The nanobody covers a surface of the UPF0235 protein DW355_17300, from Betaproteobacteria, made up of a loop rich in proline and alanine near the N terminus, adjoining strands, and helical turns near the C terminus.

Target sequence: MDRNPAQAHHAPAPSFLHPQKDGSVLVDIRVMPNASTTQIQGLFDGALAVRLHAPPVDGKANEALRIWLARTLGIPKSGVSLLHGTSARRKQLRVASQVATEADWAQLKVPGPSSSN

Starting nanobody: QVQLVETGGGLVQPGGSLRLSCAASGFTIGNYAMGWARQVPGKGLEWVSYITRKGSAYYQDSVKGRFTISRDNAKSTVYLQMNSLKPEDTAVYYCATARFFYGDYIIPDSWGQGTQVTVSS

The predicted pose of the binder on its target:
């Protein structure tokens, strides 16, 4: 008897996204604050590297990052919380299970070597 | 209760076309990414294509340019148009919801029973 097609082979998990058993998703982000615009730069040590339009002050940068992630994923900001890294450039955010299935994860596209997307 | 029912499989000659349909019931498909996977004889189960809530489509390399996924949320249906079929496309095709996806990394939630596609001369 075939078990469950849910175990289909696929590419390795992205280094910065960690879907949890409870349905939430953890997002590892390396922040570069004090940018003119917020944009994804690539990967840094496995985390999503993000230039962030915010002053390099923990409370302002953390709130700006939370809002940016929610908007990028198309989910309410109440569904995004800071889990780790309040005072660090490497932060871990949590996307709540209630909204994780609605999130447009493809918007966290890491730029390729020959692409500006 | 969630149900996914695939139809449209069959026998077709190389170079032919088939259109698979996936009828969904028991949930609102507009709230989910939807996709197709296939069980190829002698190989494991592999993802073929998925389509996001917003209609962005993704394909494995071997089917790009030949297969088109689409969704009709009003009819609770997902389609896979398969053109220029090759013997290598012979498989059981399953419709699925995805709880999470990013590129080729997909965590499925619910699956259908499958429909056989056979490409042979």
């Amino acid at each position: 008897m075939d078990r469950n097609p849910a175990q289909a082979h696929h590419a390795p998990a992205p280094s910065f996204l960690h879907p949890q058993k409870d349905g939430s998703v953890l997002v590892d982000i390396r922040v570069m604050p004090n940018a003119s615009t917020t944009q994804i730069q690539g990967l840094f040590d496995g985390a999503l590297a993000v230039r962030l339009h915010a002053p390099p002050v923990d409370g302002k940068a953390n709130e700006a990052l939370r809002i940016w992630l929610a908007r990028t994923l198309g989910i309410p900001k109440s569904g995004v919380s800071l889990l780790h890294g309040t005072s660090a450039r490497r932060k871990q955010l949590r996307v709540a299970s209630q909204v994780a299935t609605e999130a447009d994860w493809a918007q966290l596209k890491v730029p390729g070597p020959s692409s500006s997307n | 209760q969630v149900q996914l029912v695939e139809t449209g499989g069959g026998l077709v000659q190389p170079g032919g076309s088939l259109r698979l349909s996936c009828a969904a019931s028991g949930f609102t498909i507009g709230n989910y990414a939807m996709g197709w996977a296939r069980q190829v004889p002698g190989k494991g189960l592999e993802w073929v294509s998925y389509i996001t809530r917003k209609g962005s489509a993704y394909y494995q390399d071997s089917v790009k340019g030949r297969f088109t996924i689409s969704r009709d949320n009003a009819k609770s249906t997902v389609y896979l148009q398969m053109n220029s079929l090759k013997p290598e496309d012979t498989a059981v095709y399953y419709c699925a919801t995805a709880r999470f996806f990013y590129g080729d990394y997909i965590i499925p939630d619910s699956w259908g029973q499958g429909t056989q596609v056979t490409v042979s001369s």

Numbering runs sequentially along each chain, without an antibody numbering scheme. All structures and outcomes here are computed rather than measured, with each substitution's effect inferred from a prediction of the complex.

At the start, the binder's CDR3 supplies most of the contacts. Its F100 lies against target L17, P19, V25 and W105, its Y102 sits between the target's N-terminal segment and the region around W105, and its Y105 follows target P12 to P14. In CDR2, binder R53 and Y58 meet target E102 and A106, while the framework touches target P5. Each variant is made from, and compared with, the best design so far.

## Variant 1: positions 54 and 105

Changing K to Y at position 54 and Y to R at position 105 is predicted to destabilize the complex greatly, so neither is kept. Binder K54 originally grazes target D104, and binder Y105 rests on target P12, A13 and P14. The variant cannot be placed reliably. Aromatic rings stack well on proline, so losing the tyrosine may matter, but the two effects cannot be separated.

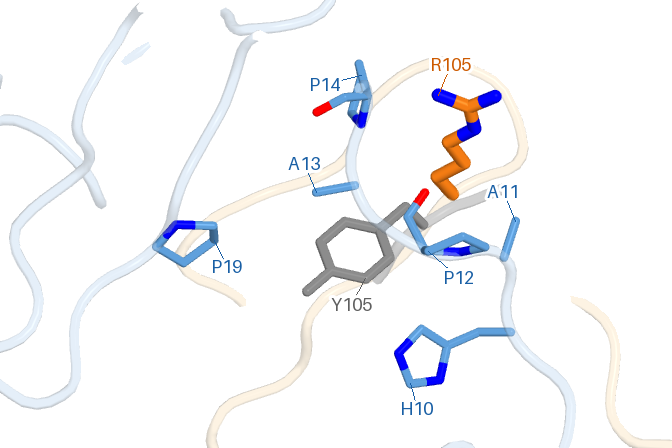
Y to R at binder position 105 near target H10 to P14 and P19, with the old side chain gray, the new one orange and target residues blue. Throughout, dashed lines are the polar contacts of just the one model drawn; a bond that most other predictions lack is treated as absent in the text.

## Variant 2: positions 102 and 104

With Y to F at position 102 and D to E at position 104, predicted binding is much weaker, and the starting design stays. Binder Y102 contacts target P14, F16, L17, W105 and L108 and hydrogen bonds to the L108 backbone, whereas binder D104 only brushes target A11. No dependable arrangement emerges for the variant. Phenylalanine lacks the hydroxyl, a plausible cost, although the longer acid could also contribute.

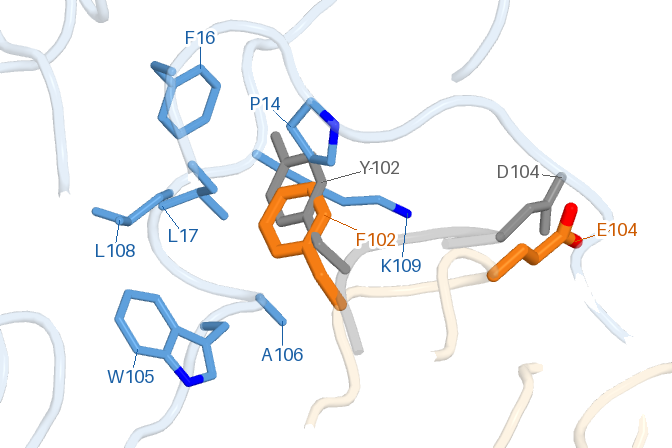
Y to F at binder position 102 and D to E at 104, with target P14, F16, L17, W105 and L108.

## Variant 3: positions 98 and 108

The pairing of A to V at position 98 and P to M at position 108 comes out ahead in the prediction and becomes the best design so far. Binder residue 98 has no lasting target contact in either form. Binder P108 lies against target A6, while its replacement skims N4 and P5. The binder repositions, and its L45 leaves target A8. These contacts do not explain the gain, which could involve the shape of CDR3.

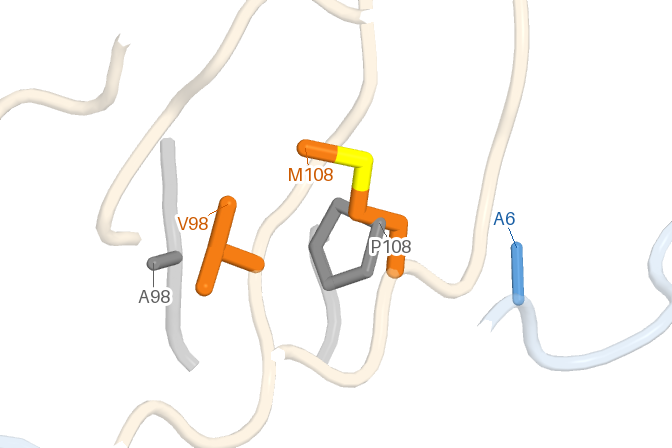
P to M at binder position 108 and A to V at 98, with target A6.

## Variant 4: positions 52 and 101

Substituting T to I at position 52 and F to A at position 101 is predicted to stabilize the complex greatly, and both are carried forward. Binder T52 has no persistent contact, but I52 reaches target D104. Binder Y58 also gains a hydrogen bond to that aspartate and contact with target A106. Binder residue 101 only grazes target W105 before and after. Isoleucine may fill a gap while alanine relieves crowding, though this pair cannot apportion the credit.

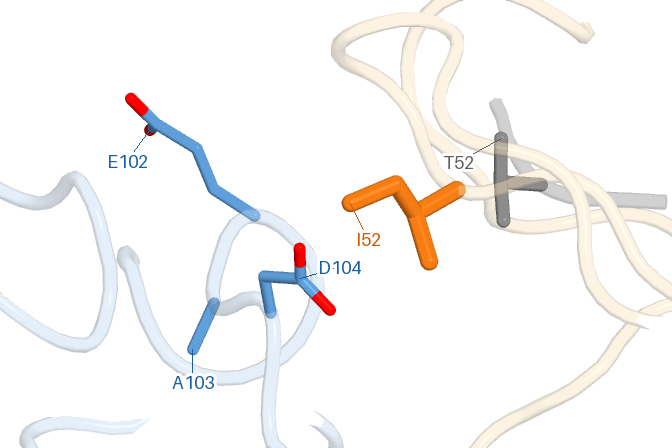
T to I at binder position 52, beside target E102, A103 and D104.

## Variant 5: position 101

On its own, A to L at position 101 underperforms badly in silico, so alanine stays. Leucine touches target W105 as lightly as alanine does. Elsewhere, binder I52 loses target D104 and binder Y58 loses target A106, despite new contacts that include a hydrogen bond from binder R53 to the target Q98 backbone. Extra bulk here seems to disturb the seating of CDR2.

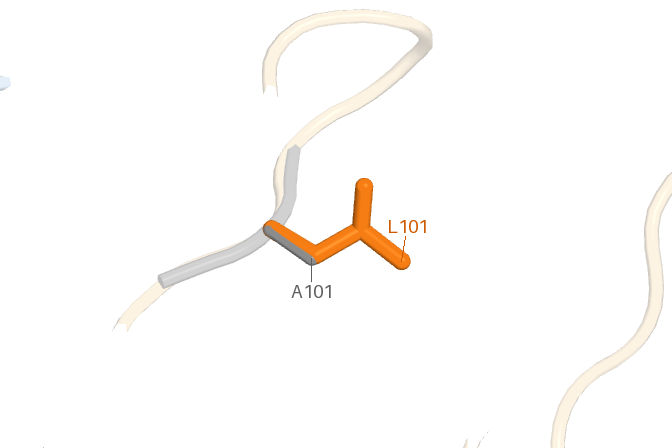
A to L at binder position 101, with no target residue close enough to be drawn.

## Variant 6: position 100

Predicted binding is weaker with F to L at position 100, and phenylalanine is retained. Its ring spans target L17, P19, V25 and W105, while leucine keeps only P19 and W105. The binder shifts, and its A33 gains a backbone hydrogen bond with target T101. Leucine is hydrophobic too, but probably fills this broad nonpolar patch less completely.

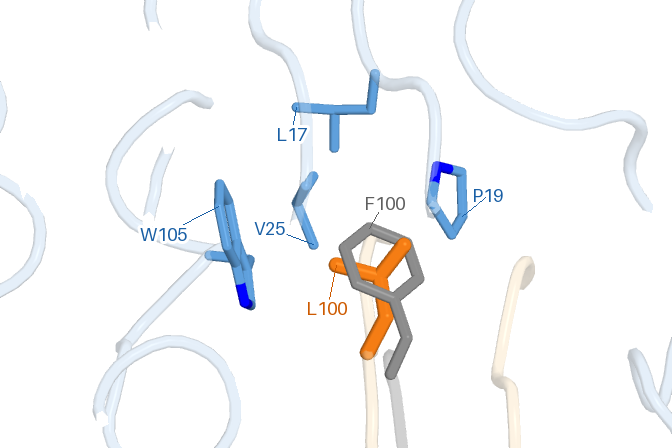
F to L at binder position 100, among target L17, P19, V25 and W105.

## Variant 7: position 108

The substitution M to L at position 108 is predicted to be tolerated, with essentially no change, so methionine remains. In the best design so far it lies against target P5. Leucine instead contacts target A8 and forms a backbone hydrogen bond with A6. The binder moves, adding hydrogen bonds from its Y105 and I106 to target Q7 and A8. This end of the target may accommodate several arrangements about equally well.

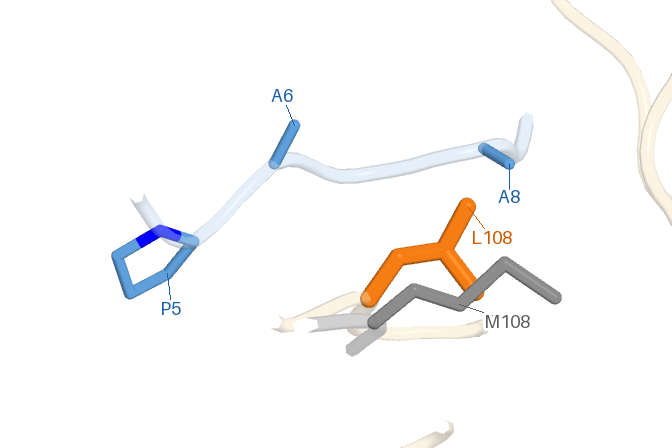
M to L at binder position 108, near target P5, A6 and A8.

## Variant 8: position 56

Changing S to R at position 56 is predicted to be advantageous, giving a new best design so far. Serine scarcely reaches target D104, whereas the long, positively charged arginine forms a salt bridge with it. Binder R53 and Y58 also gain hydrogen bonds to target T101 and Q107, respectively. The benefit belongs to this single substitution, and probably reflects both charge pairing and better seating of its neighbours.

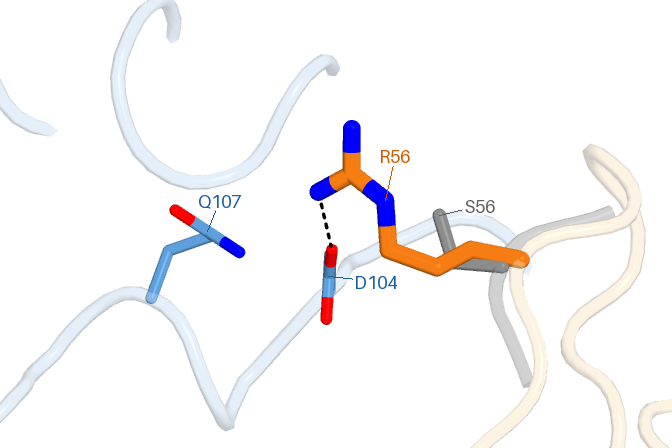
S to R at binder position 56, with target D104 and Q107.

## Variant 9: positions 54 and 100

Together, K to V at position 54 and F to G at position 100 fall far behind in the prediction and are dropped. Binder K54 hydrogen bonds to the target G74 backbone, which valine's side chain cannot do. Glycine leaves nothing to cover the target's nonpolar patch around L17 and V25. The variant's placement is too uncertain to read, but either loss could contribute.

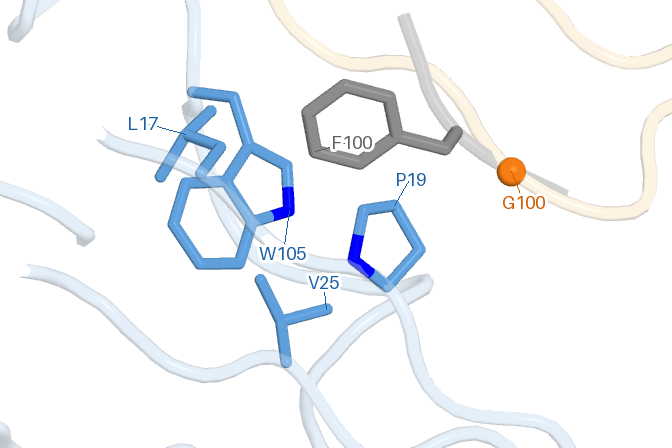
F to G at binder position 100, with target L17, P19, V25 and W105.

## Variant 10: positions 101 and 106

A variant with A to F at position 101 and I to V at position 106 has much weaker predicted binding and is set aside. The restored ring contacts target D104 and W105, where alanine only grazed W105. Binder V106 brushes target Q7 and H9, whereas isoleucine had no regular contact. However, binder Y58 loses its hydrogen bond to target Q107, and binder Y102 loses target A106. This fits crowding at 101, although valine's share is unknown.

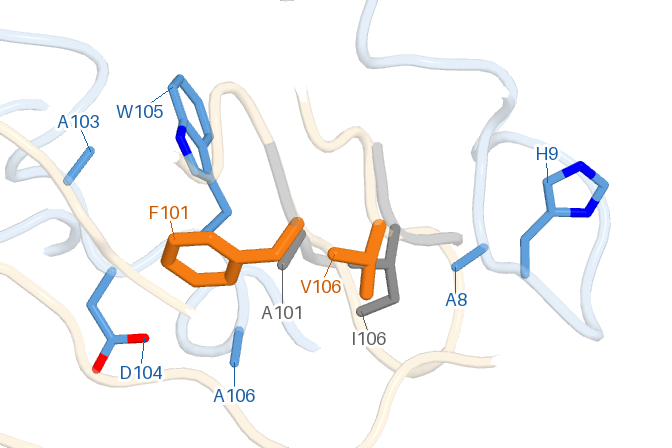
A to F at binder position 101 and I to V at 106, with target A8, H9 and A103 to A106.

## Variant 11: positions 102 and 105

Introducing Y to Q at position 102 and Y to Q at position 105 is predicted to be very damaging, so both tyrosines stay. Binder Q102 hydrogen bonds to the backbone of target W105 and L108, but gives up the tyrosine's packing with P14, F16, L17, A106 and L108. Binder Q105 moves from target A13 and P14 toward A11 and P12, and hydrogen bonds to the A13 backbone. CDR2 loses its bonds to target T101 and Q107. The new polar contacts apparently cannot replace the aromatic surface.

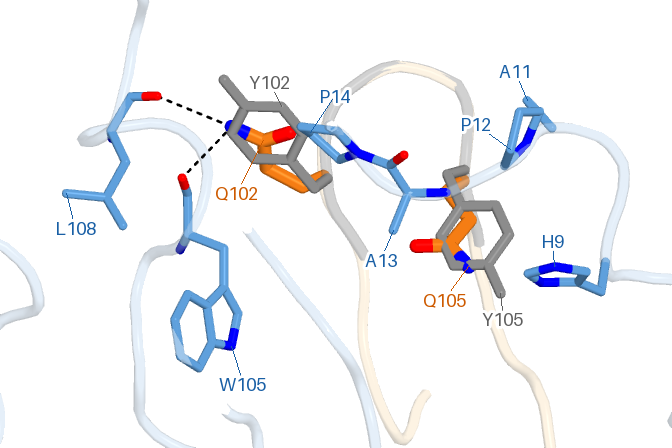
Y to Q at binder positions 102 and 105, with target A11 to P14, W105 and L108.

## Variant 12: positions 100 and 105

The complex is predicted to be strongly destabilized by F to K at position 100 and Y to K at position 105, and neither is adopted. The original rings cover the target's L17, P19, V25 and W105 patch and its A13 and P14. The model finds no convincing placement with the lysines. Burying charges against such nonpolar surfaces is probably costly.

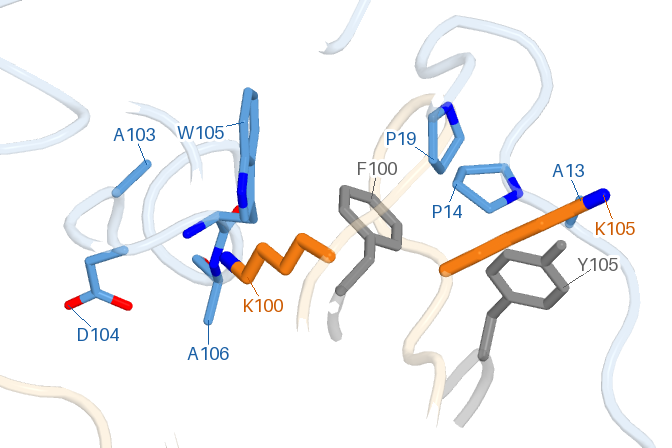
F to K at binder position 100 and Y to K at 105, laid onto the earlier design's pose near target A13, P14, P19 and W105.

## Variant 13: positions 53 and 102

Combining R to K at position 53 with Y to W at position 102 underperforms by a wide margin in silico and is not kept. Lysine preserves the salt bridge with target E102 but loses arginine's hydrogen bond and packing with T101. Tryptophan retains the bond to the target L108 backbone, while trading packing with A106 and L108 for V110. Both substitutions are conservative, so exact shape seems important at one or both sites.

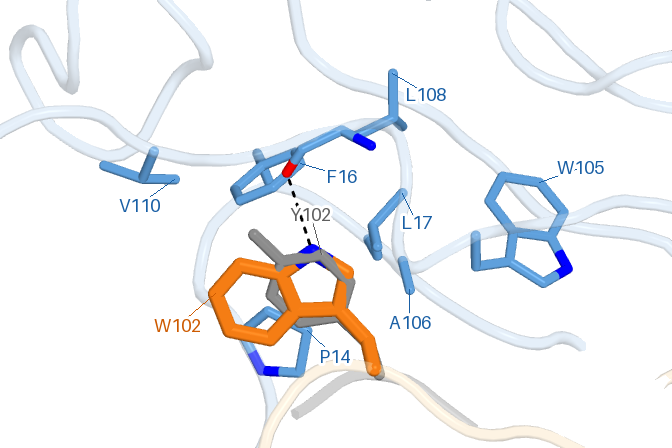
Y to W at binder position 102, among target P14, F16, L17, W105, L108 and V110.

## Variant 14: positions 52 and 56

With I to V at position 52 and R to L at position 56, the design comes out far behind in the prediction and is discarded. The shorter valine leaves target D104 and only skims T101, while leucine cannot form arginine's salt bridge. Binder Y58 also loses packing with target D104 and A106. New contacts from binder R99 to target Q20 and G23 apparently do not offset this loosening of CDR2.

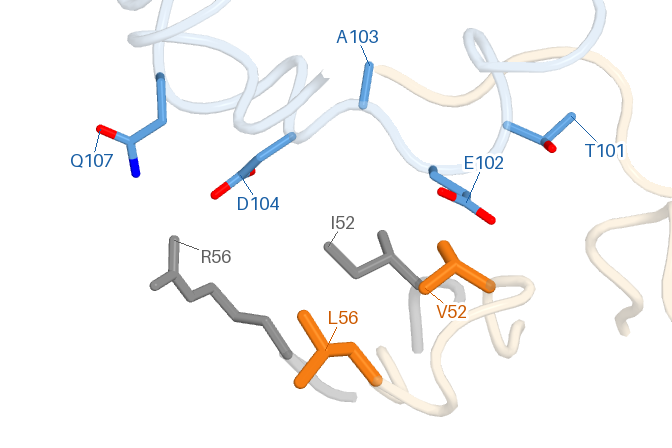
I to V at binder position 52 and R to L at 56, with target T101 to D104 and Q107.

## Variant 15: position 52

The single substitution I to M at position 52 weakens predicted binding, so isoleucine stays. Methionine still contacts target D104, but binder R53 loses target T101, and binder K54 loses its hydrogen bond to the target G74 backbone. Isoleucine's branched, less flexible side chain may hold the neighbouring residues in place better.

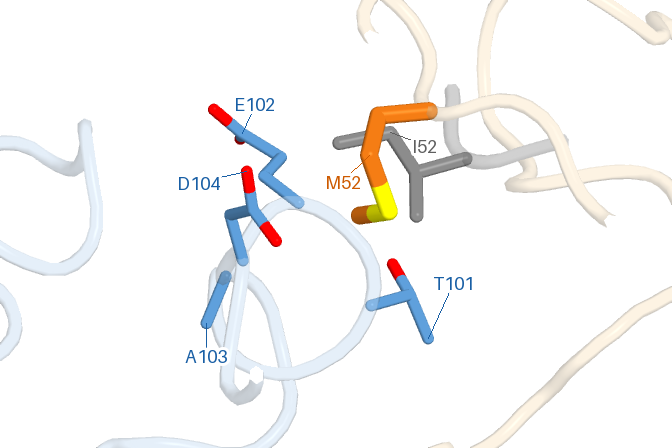
I to M at binder position 52, beside target T101 to D104.

## Variant 16: positions 101 and 106

Making A to P at position 101 and I to V at position 106 is predicted to be highly damaging, leaving the best design so far unchanged. Proline adds a glancing contact with target A106 to alanine's with W105, and valine newly brushes target A8 and H9. Binder I107 loses target P19, while binder Q60 gains a hydrogen bond to target H10. Proline may constrain CDR3 unfavorably, but valine, never tested alone, could also be responsible.

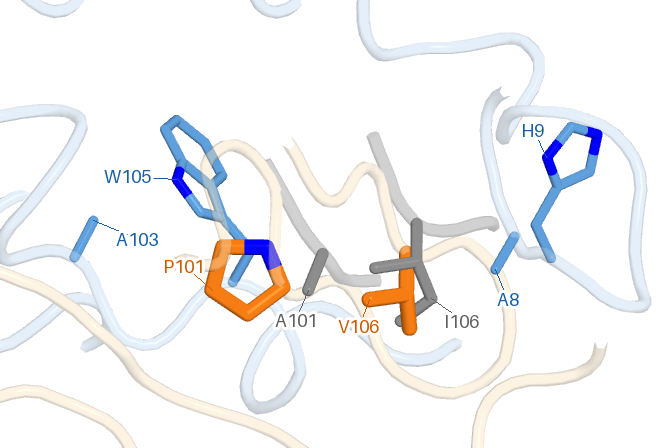
A to P at binder position 101 and I to V at 106, with target A8, H9, A103 and W105.

## Variant 17: positions 50 and 101

Predicted binding is far weaker after Y to R at position 50 and A to R at position 101, and both are dropped. Binder residue 50 swaps a faint contact with target A106 for one with T101, and residue 101 still just grazes target W105. Neither arginine finds a salt bridge. The binder shifts, separating its I52 from target D104 and its R53 from target T101. Added positive charge seems to need a well-placed partner.

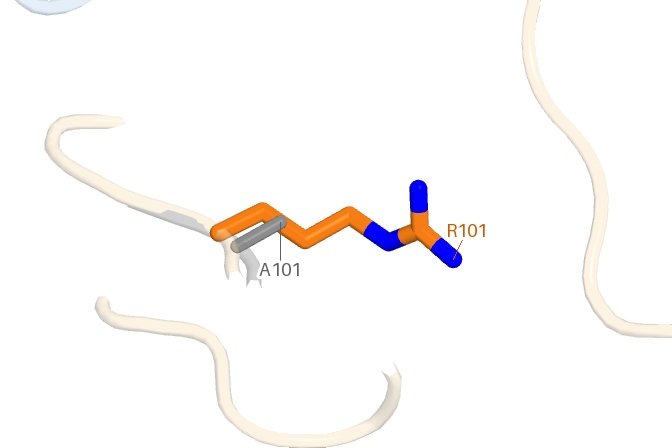
A to R at binder position 101, with no target residue near enough to be drawn.

## Variant 18: positions 52 and 100

The pair I to D at position 52 and F to L at position 100 greatly underperforms in silico and is not carried forward. Binder D52 loses isoleucine's contact with target D104, perhaps because the two acids repel, and CDR2's hydrogen bonds to target T101 and G74 disappear. Binder L100 again covers only part of the phenylalanine's patch, this time missing target P19. Its smaller penalty alone, in an earlier design, suggests that aspartate adds to the loss.

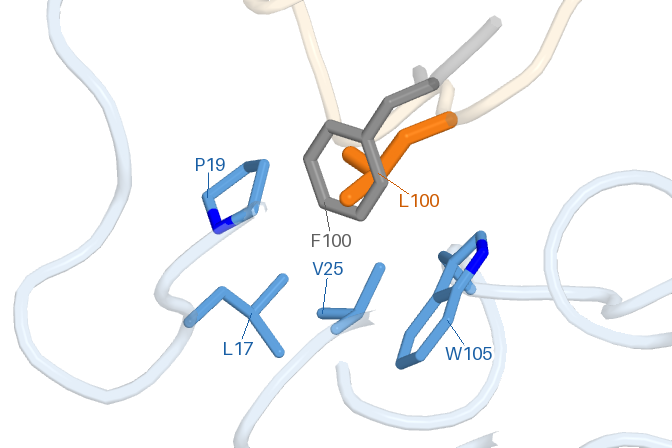
F to L at binder position 100, against target L17, P19, V25 and W105.

## Variant 19: positions 100 and 102

Changing F to W at position 100 and Y to M at position 102 is predicted to destabilize the complex severely, and neither is retained. Both original rings contact target L17 and W105, and the variant has no trustworthy placement. Tryptophan may be too large, while methionine lacks tyrosine's ring and hydroxyl, so hydrophobicity alone seems insufficient.

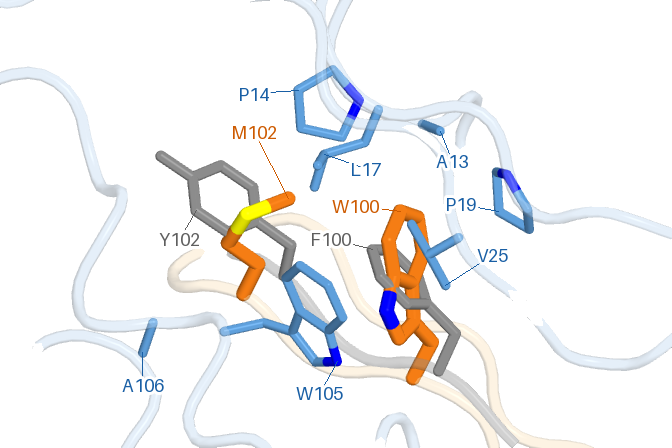
F to W at binder position 100 and Y to M at 102, with target P14, L17, P19, V25 and W105.

## What this target wants from a binder

The best design overall is variant 8, which far outperforms the start in silico and has a confidently predicted interface. It carries T to I at position 52, S to R at 56, A to V at 98, F to A at 101 and P to M at 108.

Final nanobody: QVQLVETGGGLVQPGGSLRLSCAASGFTIGNYAMGWARQVPGKGLEWVSYIIRKGRAYYQDSVKGRFTISRDNAKSTVYLQMNSLKPEDTAVYYCATVRFAYGDYIIMDSWGQGTQVTVSS

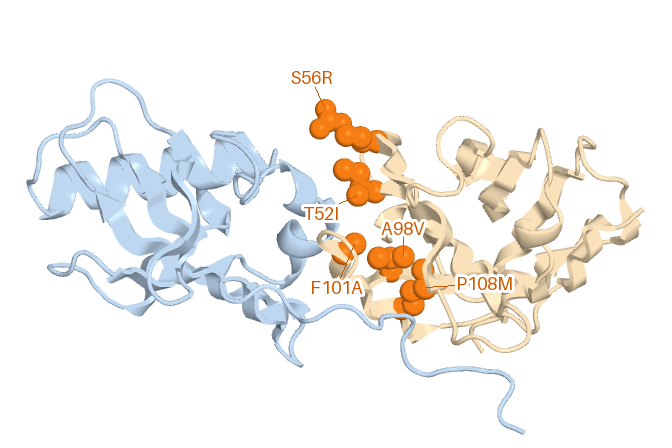
The whole final complex, with the target pale blue, the binder pale orange and side chains that differ from the start as orange spheres.

The predictions favor aromatic CDR3 residues on the target's nonpolar surface. Binder F100 covers target L17, P19, V25 and W105. Binder Y102 combines broad packing with a hydrogen bond to the target L108 backbone, and binder Y105 rests on target A13 and P14. Only position 100 was tested alone, so the case for the tyrosines rests on their contacts and on paired substitutions.

In CDR2, the predictions favor isoleucine at 52 and arginine at 56, both meeting target D104. Around them, binder R53 pairs with target E102, K54 bonds to the target G74 backbone, and Y58 hydrogen bonds to target D104 and Q107. Binder position 101 does best with a small alanine, while 108 accepts methionine or leucine.

The predictions argue against bulk at 101, charged or small replacements for the CDR3 rings, and an acid facing target D104. Extra contacts with the target's N-terminal loop bring no reliable predicted gain, especially when they come at the expense of CDR2's fit.